Design notes on a minibinder for a Vulcaniibacterium tengchongense RES domain protein

Target sequence: MQRDGDLDEQLADTFPASDPSSATAPGSTRAVPEPAPHALVYRIVLERAAPTAFSPEGASPRAGRWSSASTSAIYASLSPACALLEFLAHLEDRPGQDLRLVVASLPLECVHAVDAPPPHWRERPYRPEVQRVGDEWVRERRSLALKVPSALMPREHNVLINPHHPDADRLALLSSDPVTVDSRLYLG

Starting binder sequence: MRYTARQLLQLVQIARLLAENADSADRTFEVGDRRFDVDEVRRQGNYVLVRFGDVWVSARFRRRR

Structure prediction before any mutation:
Amino acid sequence: MQRDGDLDEQLADTFPASDPSSATAPGSTRAVPEPAPHALVYRIVLERAAPTAFSPEGASPRAGRWSSASTSAIYASLSPACALLEFLAHLEDRPGQDLRLVVASLPLECVHAVDAPPPHWRERPYRPEVQRVGDEWVRERRSLALKVPSALMPREHNVLINPHHPDADRLALLSSDPVTVDSRLYLG
Amino acid sequence: MRYTARQLLQLVQIARLLAENADSADRTFEVGDRRFDVDEVRRQGNYVLVRFGDVWVSARFRRRR
Repeated sequence: MQRDGDLDEQLADTFPASDPSSATAPGSTRAVPEPAPHALVYRIVLERAAPTAFSPEGASPRAGRWSSASTSAIYASLSPACALLEFLAHLEDRPGQDLRLVVASLPLECVHAVDAPPPHWRERPYRPEVQRVGDEWVRERRSLALKVPSALMPREHNVLINPHHPDADRLALLSSDPVTVDSRLYLG
Repeated sequence: MRYTARQLLQLVQIARLLAENADSADRTFEVGDRRFDVDEVRRQGNYVLVRFGDVWVSARFRRRR
């Protein structure tokens, strides 16, 4: 409970049911439908990148496992732990600034999945046929998000997000939380 | 104050309603059995920013088709 709102609701519930003017009075509570089912997506980023983590500016201009350098896509994870693992795996040096866990939501209906990854999709250097999966998905604007398996942890998934998709406004930024990484997790 | 993920989605639903109804003066909302009071609304570009205590959520104005 965010505050003593349950008590306020109890008091509102004791108002006489025969007082219709309270339904039109200033300060009336407006009913809102429950949200449709949503997925949460996670990124670990440097603090200065947090405001744009899920904007077009947050898409890497470099090639990734599932997209070539010519494709604009944001890489996120379906769990905070997977997001941290992915961040650490690509880290060259200890960061010179604080880290943030940025959390966003998007409707489940906006998430498509790769049914059968191409053979050898886990290999490095990244394979062109795997990169074409994301390239074509973005070019054809198939969905706002594409769920892909993680190469780093079995049963975990990452999500590509197309920030230029017509449904991009259905992504909502929920939170930005500080992250302290235990020093044993850095190389050295 | 910290909200659960479900509560954050409820806050986002309120923000989207406000983004769809830009002139609304409504500031008290019920989603399911839970009541929320909006402390502040800002409009910046194509976004509505809505504050609930220490927490901000955002919603983009959506063009209907």

The target was an RES domain-containing protein, possibly a single domain of it. The site took in an N-terminal stretch around Ala12 and Phe15, a loop from Ser28 to Pro35, a strand surface including His38, Leu40, Ser105 and Leu174, and the helical residues Asp169 and Arg170. The 65-residue binder laid its first helix against target Pro35, His38 and Leu174, and paired its first strand with the backbone of target Arg30 and Val32. All structures and binding effects here were computed, and only experiments could confirm them.

The first candidate made two changes to the binder, Met1Gln at the N-terminus and Val55Glu in the fifth strand. Neither old residue had a steady contact with the target. The pair was predicted to be beneficial, and this became the current lead. The binder settled into a different pose, but neither new side chain made a steady contact, so the contacts did not explain the gain.

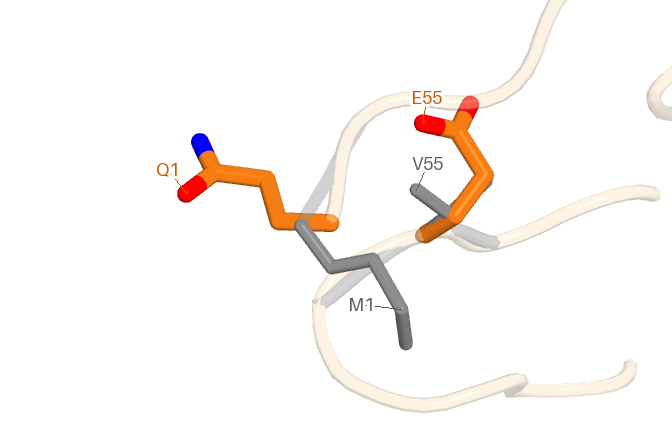
Met1Gln and Val55Glu, with no target residue near enough to draw; close-ups show old side chains in gray, new ones in orange and target residues in blue. These views use one predicted model apiece and draw its polar contacts as dashes; the text follows the consensus of the predictions, so the two can differ.

Next came Asp26Ala and Arg43Gly. Binder Asp26, in a loop, lay against target Arg30 and formed a salt bridge with it, while Arg43 in the third strand had no steady partner. The candidate underperformed in silico and was dropped. Ala26 only grazed Arg30, and as the pose moved, binder Arg16 lost its hydrogen bond to target Asp169. A new salt bridge between binder Arg2 and target Asp177 did not compensate. Losing the charge pair at Arg30 was a likely cost, though glycine may also have loosened the strand.

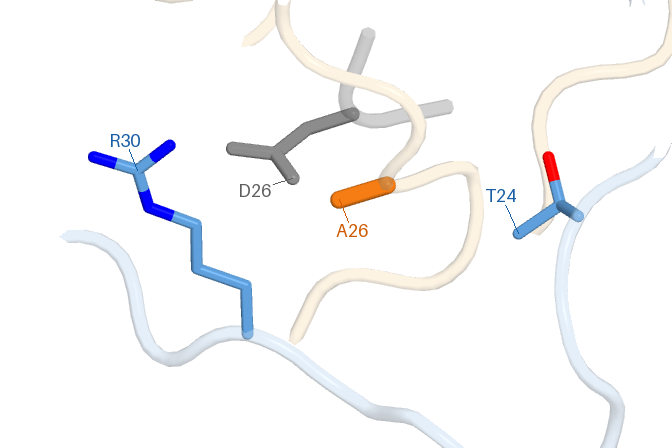
Asp26Ala beside target Thr24 and Arg30.

Leu9Phe, Arg16His, Gly32Asn and Arg60Asn were tried together. On the binder's helix, Leu9 rested on target Pro35 and His38, and Arg16 hydrogen-bonded to the backbone of target Asp169 and Arg170. Gly32 brushed target Val32 and Glu34, and Arg60 made no lasting contact. The set was predicted to weaken binding greatly, and no reliable pose emerged. Phenylalanine may have been too bulky and histidine too short, but the four effects could not be separated.

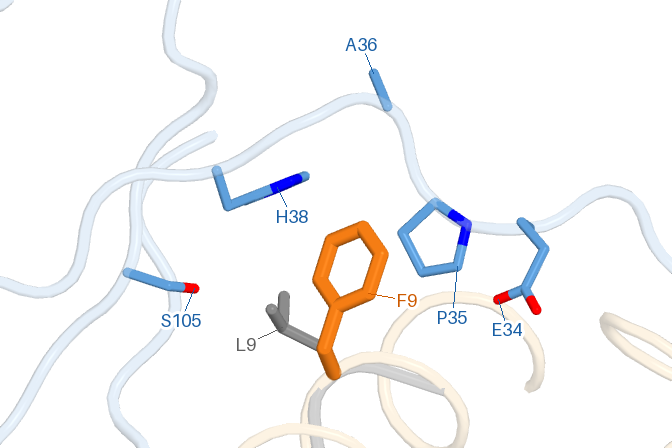
Leu9Phe superposed on the lead's pose, near target Pro35, His38 and Ser105.

Another candidate combined Leu8Met, Ala25Ser, Arg27Leu and Tyr47Asn. Binder Leu8 sat against target Leu174, Ala25 skimmed target Thr24, and the other two had no steady contacts. It underperformed badly in silico, with no dependable placement on the target. A more flexible side chain could have loosened the contact with Leu174, and asparagine, which favors strands poorly, could have disturbed the binder's sheet.

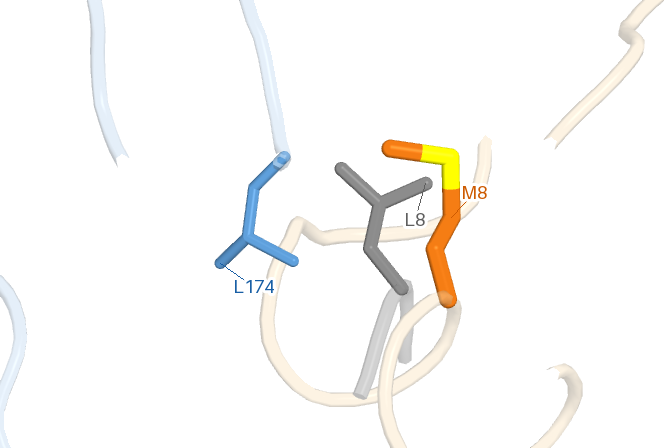
Leu8Met superposed on the lead's pose, beside target Leu174.

Arg42Pro and Leu49Met fell in the binder's third and fourth strands. Arg42 just reached target Phe15, and Leu49 had no steady partner. These changes were predicted to be strongly deleterious, and the complex could not be modelled with confidence. Proline was the likelier culprit, since it lacks the backbone amide hydrogen used in strand pairing.

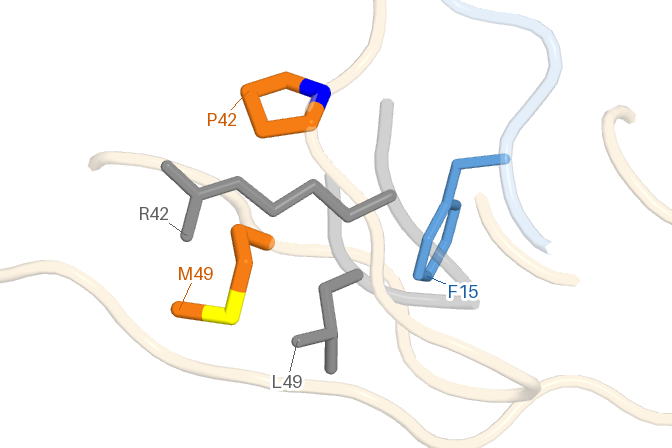
Leu49Met and Arg42Pro superposed on the lead's pose, near target Phe15.

Leu8Ile then altered only the helix residue that met target Leu174. It was predicted to weaken binding, and the lead kept leucine. Ile8 still touched Leu174, although the pose shifted. With size and hydrophobicity unchanged, shape probably mattered: isoleucine branches closer to the backbone and may have fitted this spot less well.

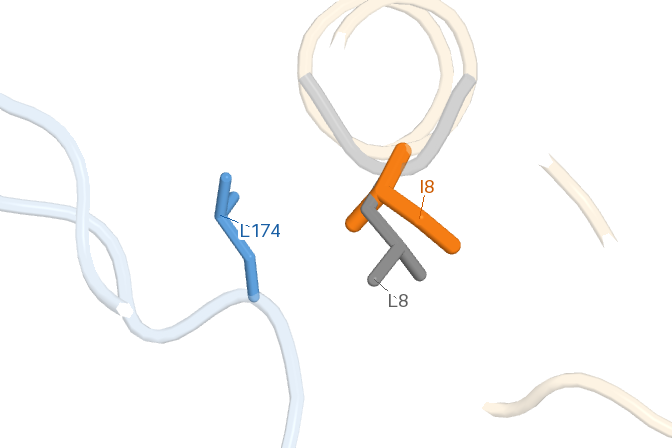
Leu8Ile against target Leu174.

The following candidate carried Ala5Val, Ala25Leu, Arg27Trp and Phe29Met. Binder Ala5 lay on target Leu40, and Phe29 covered target Arg30 and Val32. Ala25 lightly touched target Thr24, while Arg27 had no steady contact. The result was a large predicted weakening of binding, without a trustworthy pose. Crowding at Leu40 and the loss of a flat ring over the target loop were both plausible causes.

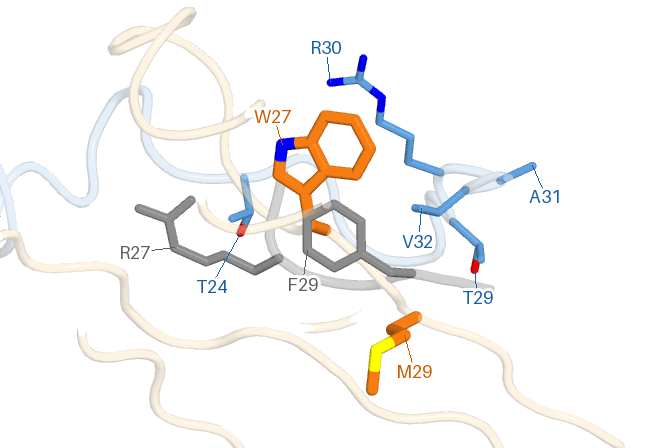
Phe29Met and Arg27Trp superposed on the lead's pose, near target Thr24, Arg30 and Val32.

Leu9Ile changed the helix residue resting on target Pro35 and His38. This candidate outperformed the current lead in silico and replaced it. In an adjusted pose, Ile9 kept both contacts and added target Ser105 and Leu174. Its branched shape apparently filled the space between these residues better. The same substitution had thus given opposite results at neighboring positions.

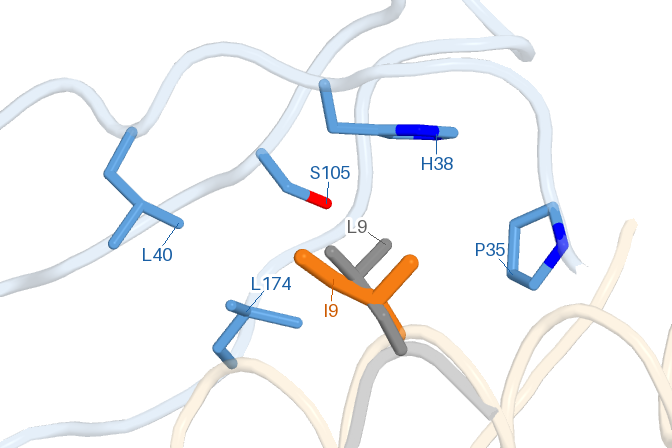
Leu9Ile among target Pro35, His38, Leu40, Ser105 and Leu174.

Gln1Ile, Gln10Trp, Thr28Gln and Glu30Tyr followed. Binder Gln1 grazed the target around Leu174, and Gln10 hydrogen-bonded to target Glu34 and lay on Pro35. Binder Thr28 touched target Thr29, and both it and Glu30 paired with the target loop's backbone. The candidate underperformed by a wide margin in silico. The pairing survived, and Gln28 even added hydrogen bonds to target Ser28 and Thr29. However, Trp10 made no bond to Glu34, and binder Arg6 lost its salt bridge to the same residue. Leaving that carboxylate without either partner may have outweighed the additions.

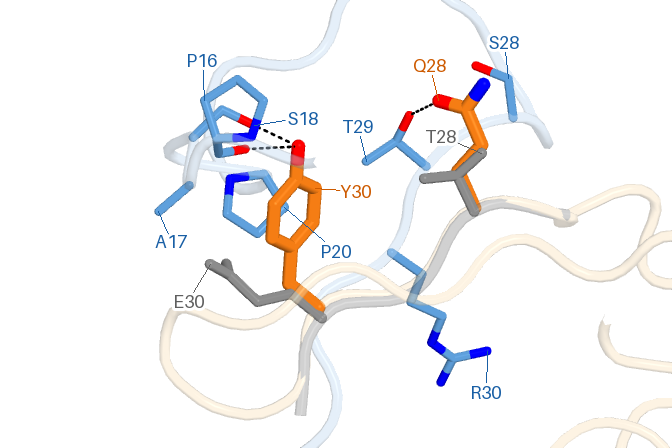
Glu30Tyr and Thr28Gln near target Ser28, Thr29 and Arg30.

Asp37Glu lengthened a side chain in the binder's second strand that had no steady target contact. It was predicted to be about neutral and was not adopted. The pose moved, but Glu37 also found no partner, as might be expected for a conservative change outside the interface.

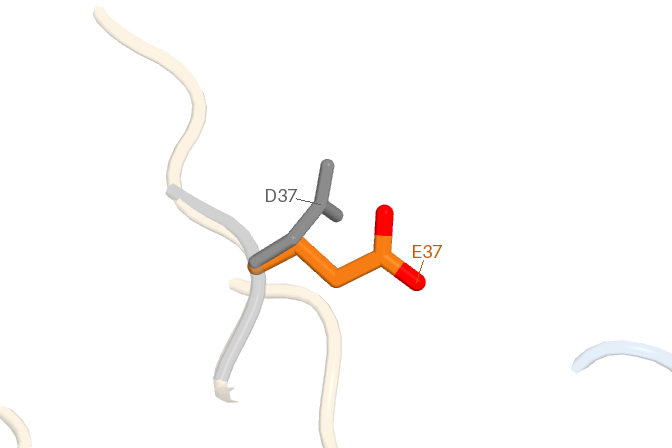
Asp37Glu, with no target residue near enough to draw.

Ile9Lys, Arg16Val, Glu30Arg and Arg35Gly came next. Binder Ile9 sat among target Pro35, His38, Ser105 and Leu174, and Arg16 bonded to the backbone of target Asp169 and Arg170. Glu30 paired with the target loop, and Arg35 brushed target Thr29. The combination was predicted to be highly deleterious, and no convincing pose was found. Lysine brought a charge to a largely nonpolar spot, and valine could not supply arginine's hydrogen bonds; either might have been responsible.

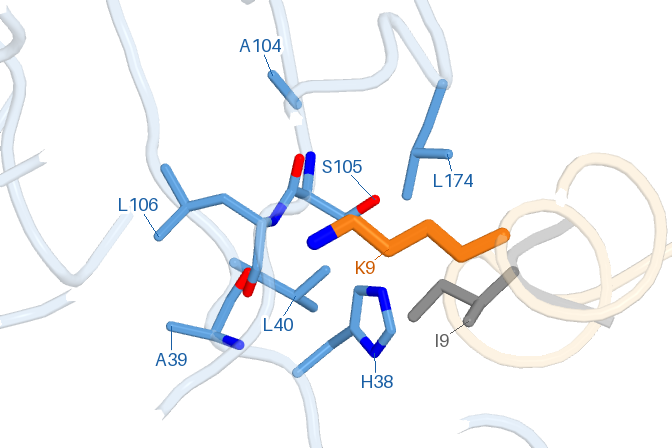
Ile9Lys superposed on the lead's pose, near target His38, Leu40, Ser105 and Leu174.

Thr28Val, Phe36Tyr, Asp37Glu and Tyr47Arg all lay in the binder's strands. Only Thr28 had steady contacts, touching target Thr29 and pairing with the backbone of target Arg30. The set was predicted to strengthen binding and became the current lead. Val28 kept both contacts, while Tyr36 and Glu37 made none. In the shifted pose, binder Arg47 lay on target Phe15, Arg42 met target Ala12 and Trp56 met target Glu9, although Ile9 lost target Leu174. Wider contact with the target's N-terminal stretch probably helped, but no single change could be credited.

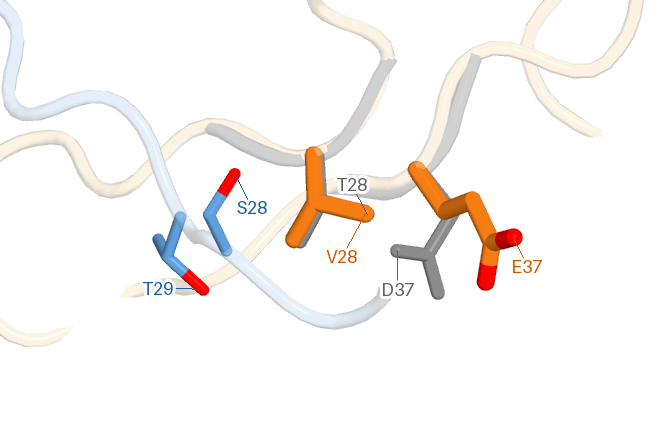
Thr28Val and Asp37Glu, with target Ser28 and Thr29.

Arg16Lys, Leu17Tyr, Phe29Leu and Arg47Phe were then combined. Binder Arg16 held the backbone of target Asp169 and Arg170, Leu17 touched target Arg30, Phe29 covered target Arg30 and Val32, and Arg47 lay on target Phe15. This candidate underperformed in silico and was set aside. Leu29 kept its contacts and Tyr17 added Val32, but Lys16 hardly reached its partners and Phe47 left Phe15. Binder Gln10 also lost its bond to target Glu34. Positive charge alone seemed insufficient at position 16, where arginine offered more reach and more hydrogen-bond donors.

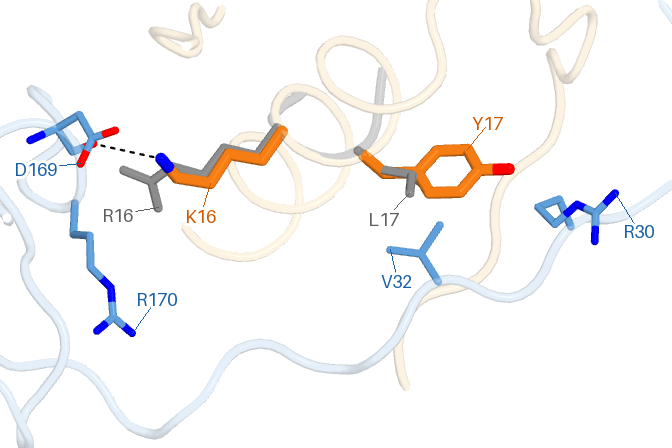
Arg16Lys and Leu17Tyr near target Arg30, Val32, Asp169 and Arg170.

Another set comprised Arg6Tyr, Ile9Thr, Arg47Lys and Leu49Gly. Binder Arg6 formed a salt bridge with target Glu34, and Ile9 touched target Pro35, His38 and Ser105. Arg47 lay on target Phe15, and Leu49 by then contacted target Asp8, Leu11, Ala12 and Phe15. Binding was predicted to weaken sharply, and the binder could not be placed reliably. The changes removed a charge pair and nonpolar bulk from two patches, so the damage was probably shared.

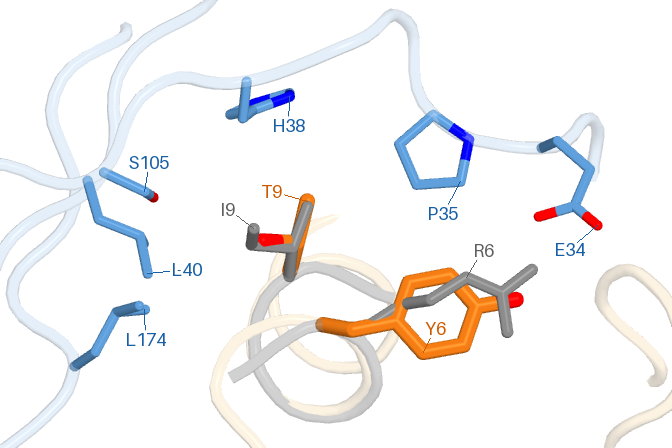
Ile9Thr and Arg6Tyr superposed on the lead's pose, near target Glu34, Pro35 and His38.

Ile9Val, Gln10Leu, Arg16Leu and Arg27Lys were tried on the same lead. Binder Ile9 and Gln10 both touched target Pro35, Gln10 bonded to target Glu34, Arg16 bonded to target Asp169 and Arg170, and Arg27 skimmed target Ser21. The candidate heavily underperformed in silico and gave no credible pose. Neither leucine could form side-chain hydrogen bonds, which may have cost the helix two anchors while valine filled less space.

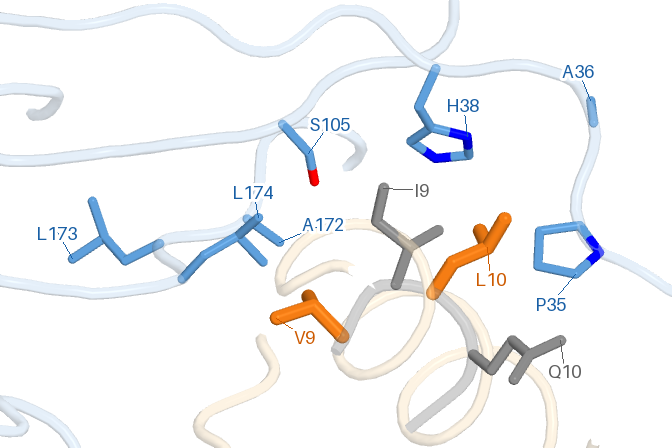
Gln10Leu and Ile9Val superposed on the lead's pose, near target Pro35, His38 and Ser105.

Arg6Leu, Ile9Arg, Gln13Glu and Arg42Gln followed. Binder Arg6 paired with target Glu34, and Ile9 lay on target Pro35, His38 and Ser105. Gln13 touched target Val32 and Pro35 and bonded to the backbone of Pro33, while Arg42 bonded to the backbone of target Ala12 and lay on Phe15. These changes were predicted to be severely deleterious. Leu6 and Gln42 made no steady contacts, Arg9 lost Ser105, and Glu13 retained only Pro35. The interface had thinned in several places at once, which probably explained the drop.

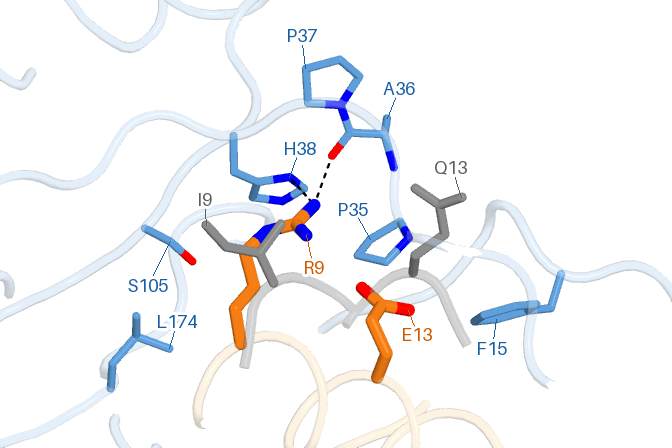
Ile9Arg and Gln13Glu near target Pro35, His38 and Ser105.

A further candidate introduced Gln13Ala, Leu17Val, Asp33Gly and Gln44Lys. Binder Gln13 touched target Val32 and Pro35 and bonded to Pro33, and Leu17 touched target Arg30. Asp33 had no steady contact, and Gln44 lay on target Phe15 and Pro16. It outperformed the current lead in silico and was kept. Ala13 gave up the hydrogen bond and only grazed the loop, but Val17 added target Val32, and binder Gly32 gained a backbone hydrogen bond to target Glu34. Lys44 kept its contacts and bonded to the backbone of target Thr14. Smaller helix side chains and a more flexible binder loop may have allowed a snugger fit, though none was tested alone.

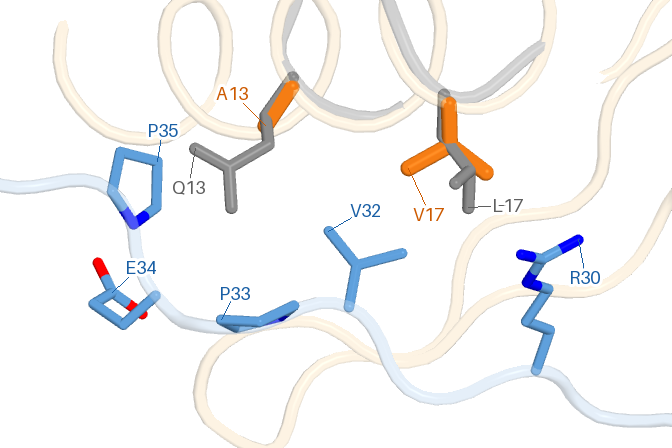
Gln13Ala and Leu17Val beside target Arg30, Val32, Pro33 and Pro35.

That candidate was the best overall. It far outperformed the starting design in silico and had a confidently predicted interface. It carried Met1Gln, Leu9Ile, Gln13Ala, Leu17Val, Thr28Val, Asp33Gly, Phe36Tyr, Asp37Glu, Gln44Lys, Tyr47Arg and Val55Glu.

Final binder sequence: QRYTARQLIQLVAIARVLAENADSADRVFEVGGRRYEVDEVRRKGNRVLVRFGDEWVSARFRRRR

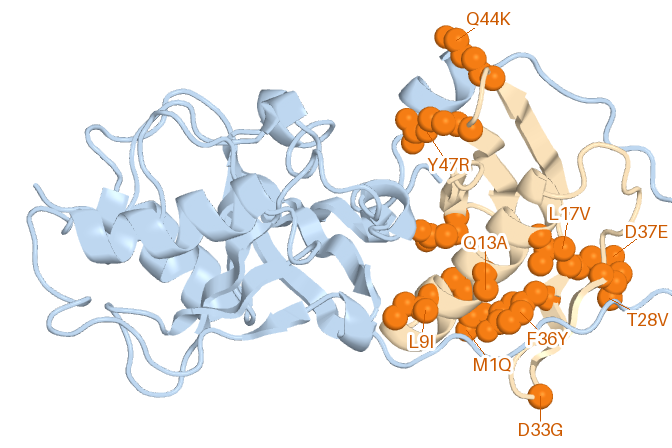
The whole final complex, with the target in pale blue, the binder in pale orange and side chains that differ from the start as orange spheres.

For this target, the predictions favored a binder helix with closely fitted aliphatic side chains and polar anchors around them. The clearest evidence, from single changes, was for Leu8 against target Leu174 and Ile9 against target Pro35, His38 and Ser105. The best model also had Ala5 on target Leu40, Val12 on target Ala172, Arg6 and Gln10 engaging target Glu34, and Arg16 reaching the backbone of target Asp169.

Along the target loop, the predictions favored backbone pairing through binder positions 28 and 30, Val17 and Phe29 over target Arg30 and Val32, and an acidic residue at 26 facing Arg30. Around target Ala12 and Phe15, they favored Leu49 and Trp56 for packing, alongside the long basic side chains of Arg42, Lys44 and Arg47.

The predictions disfavored isoleucine at binder position 8. They also went against candidates that replaced Arg16, removed the partners of target Glu34, put proline in a strand, or gave position 9 a charged, polar, aromatic or smaller residue, although those changes were only ever tested in combination with others.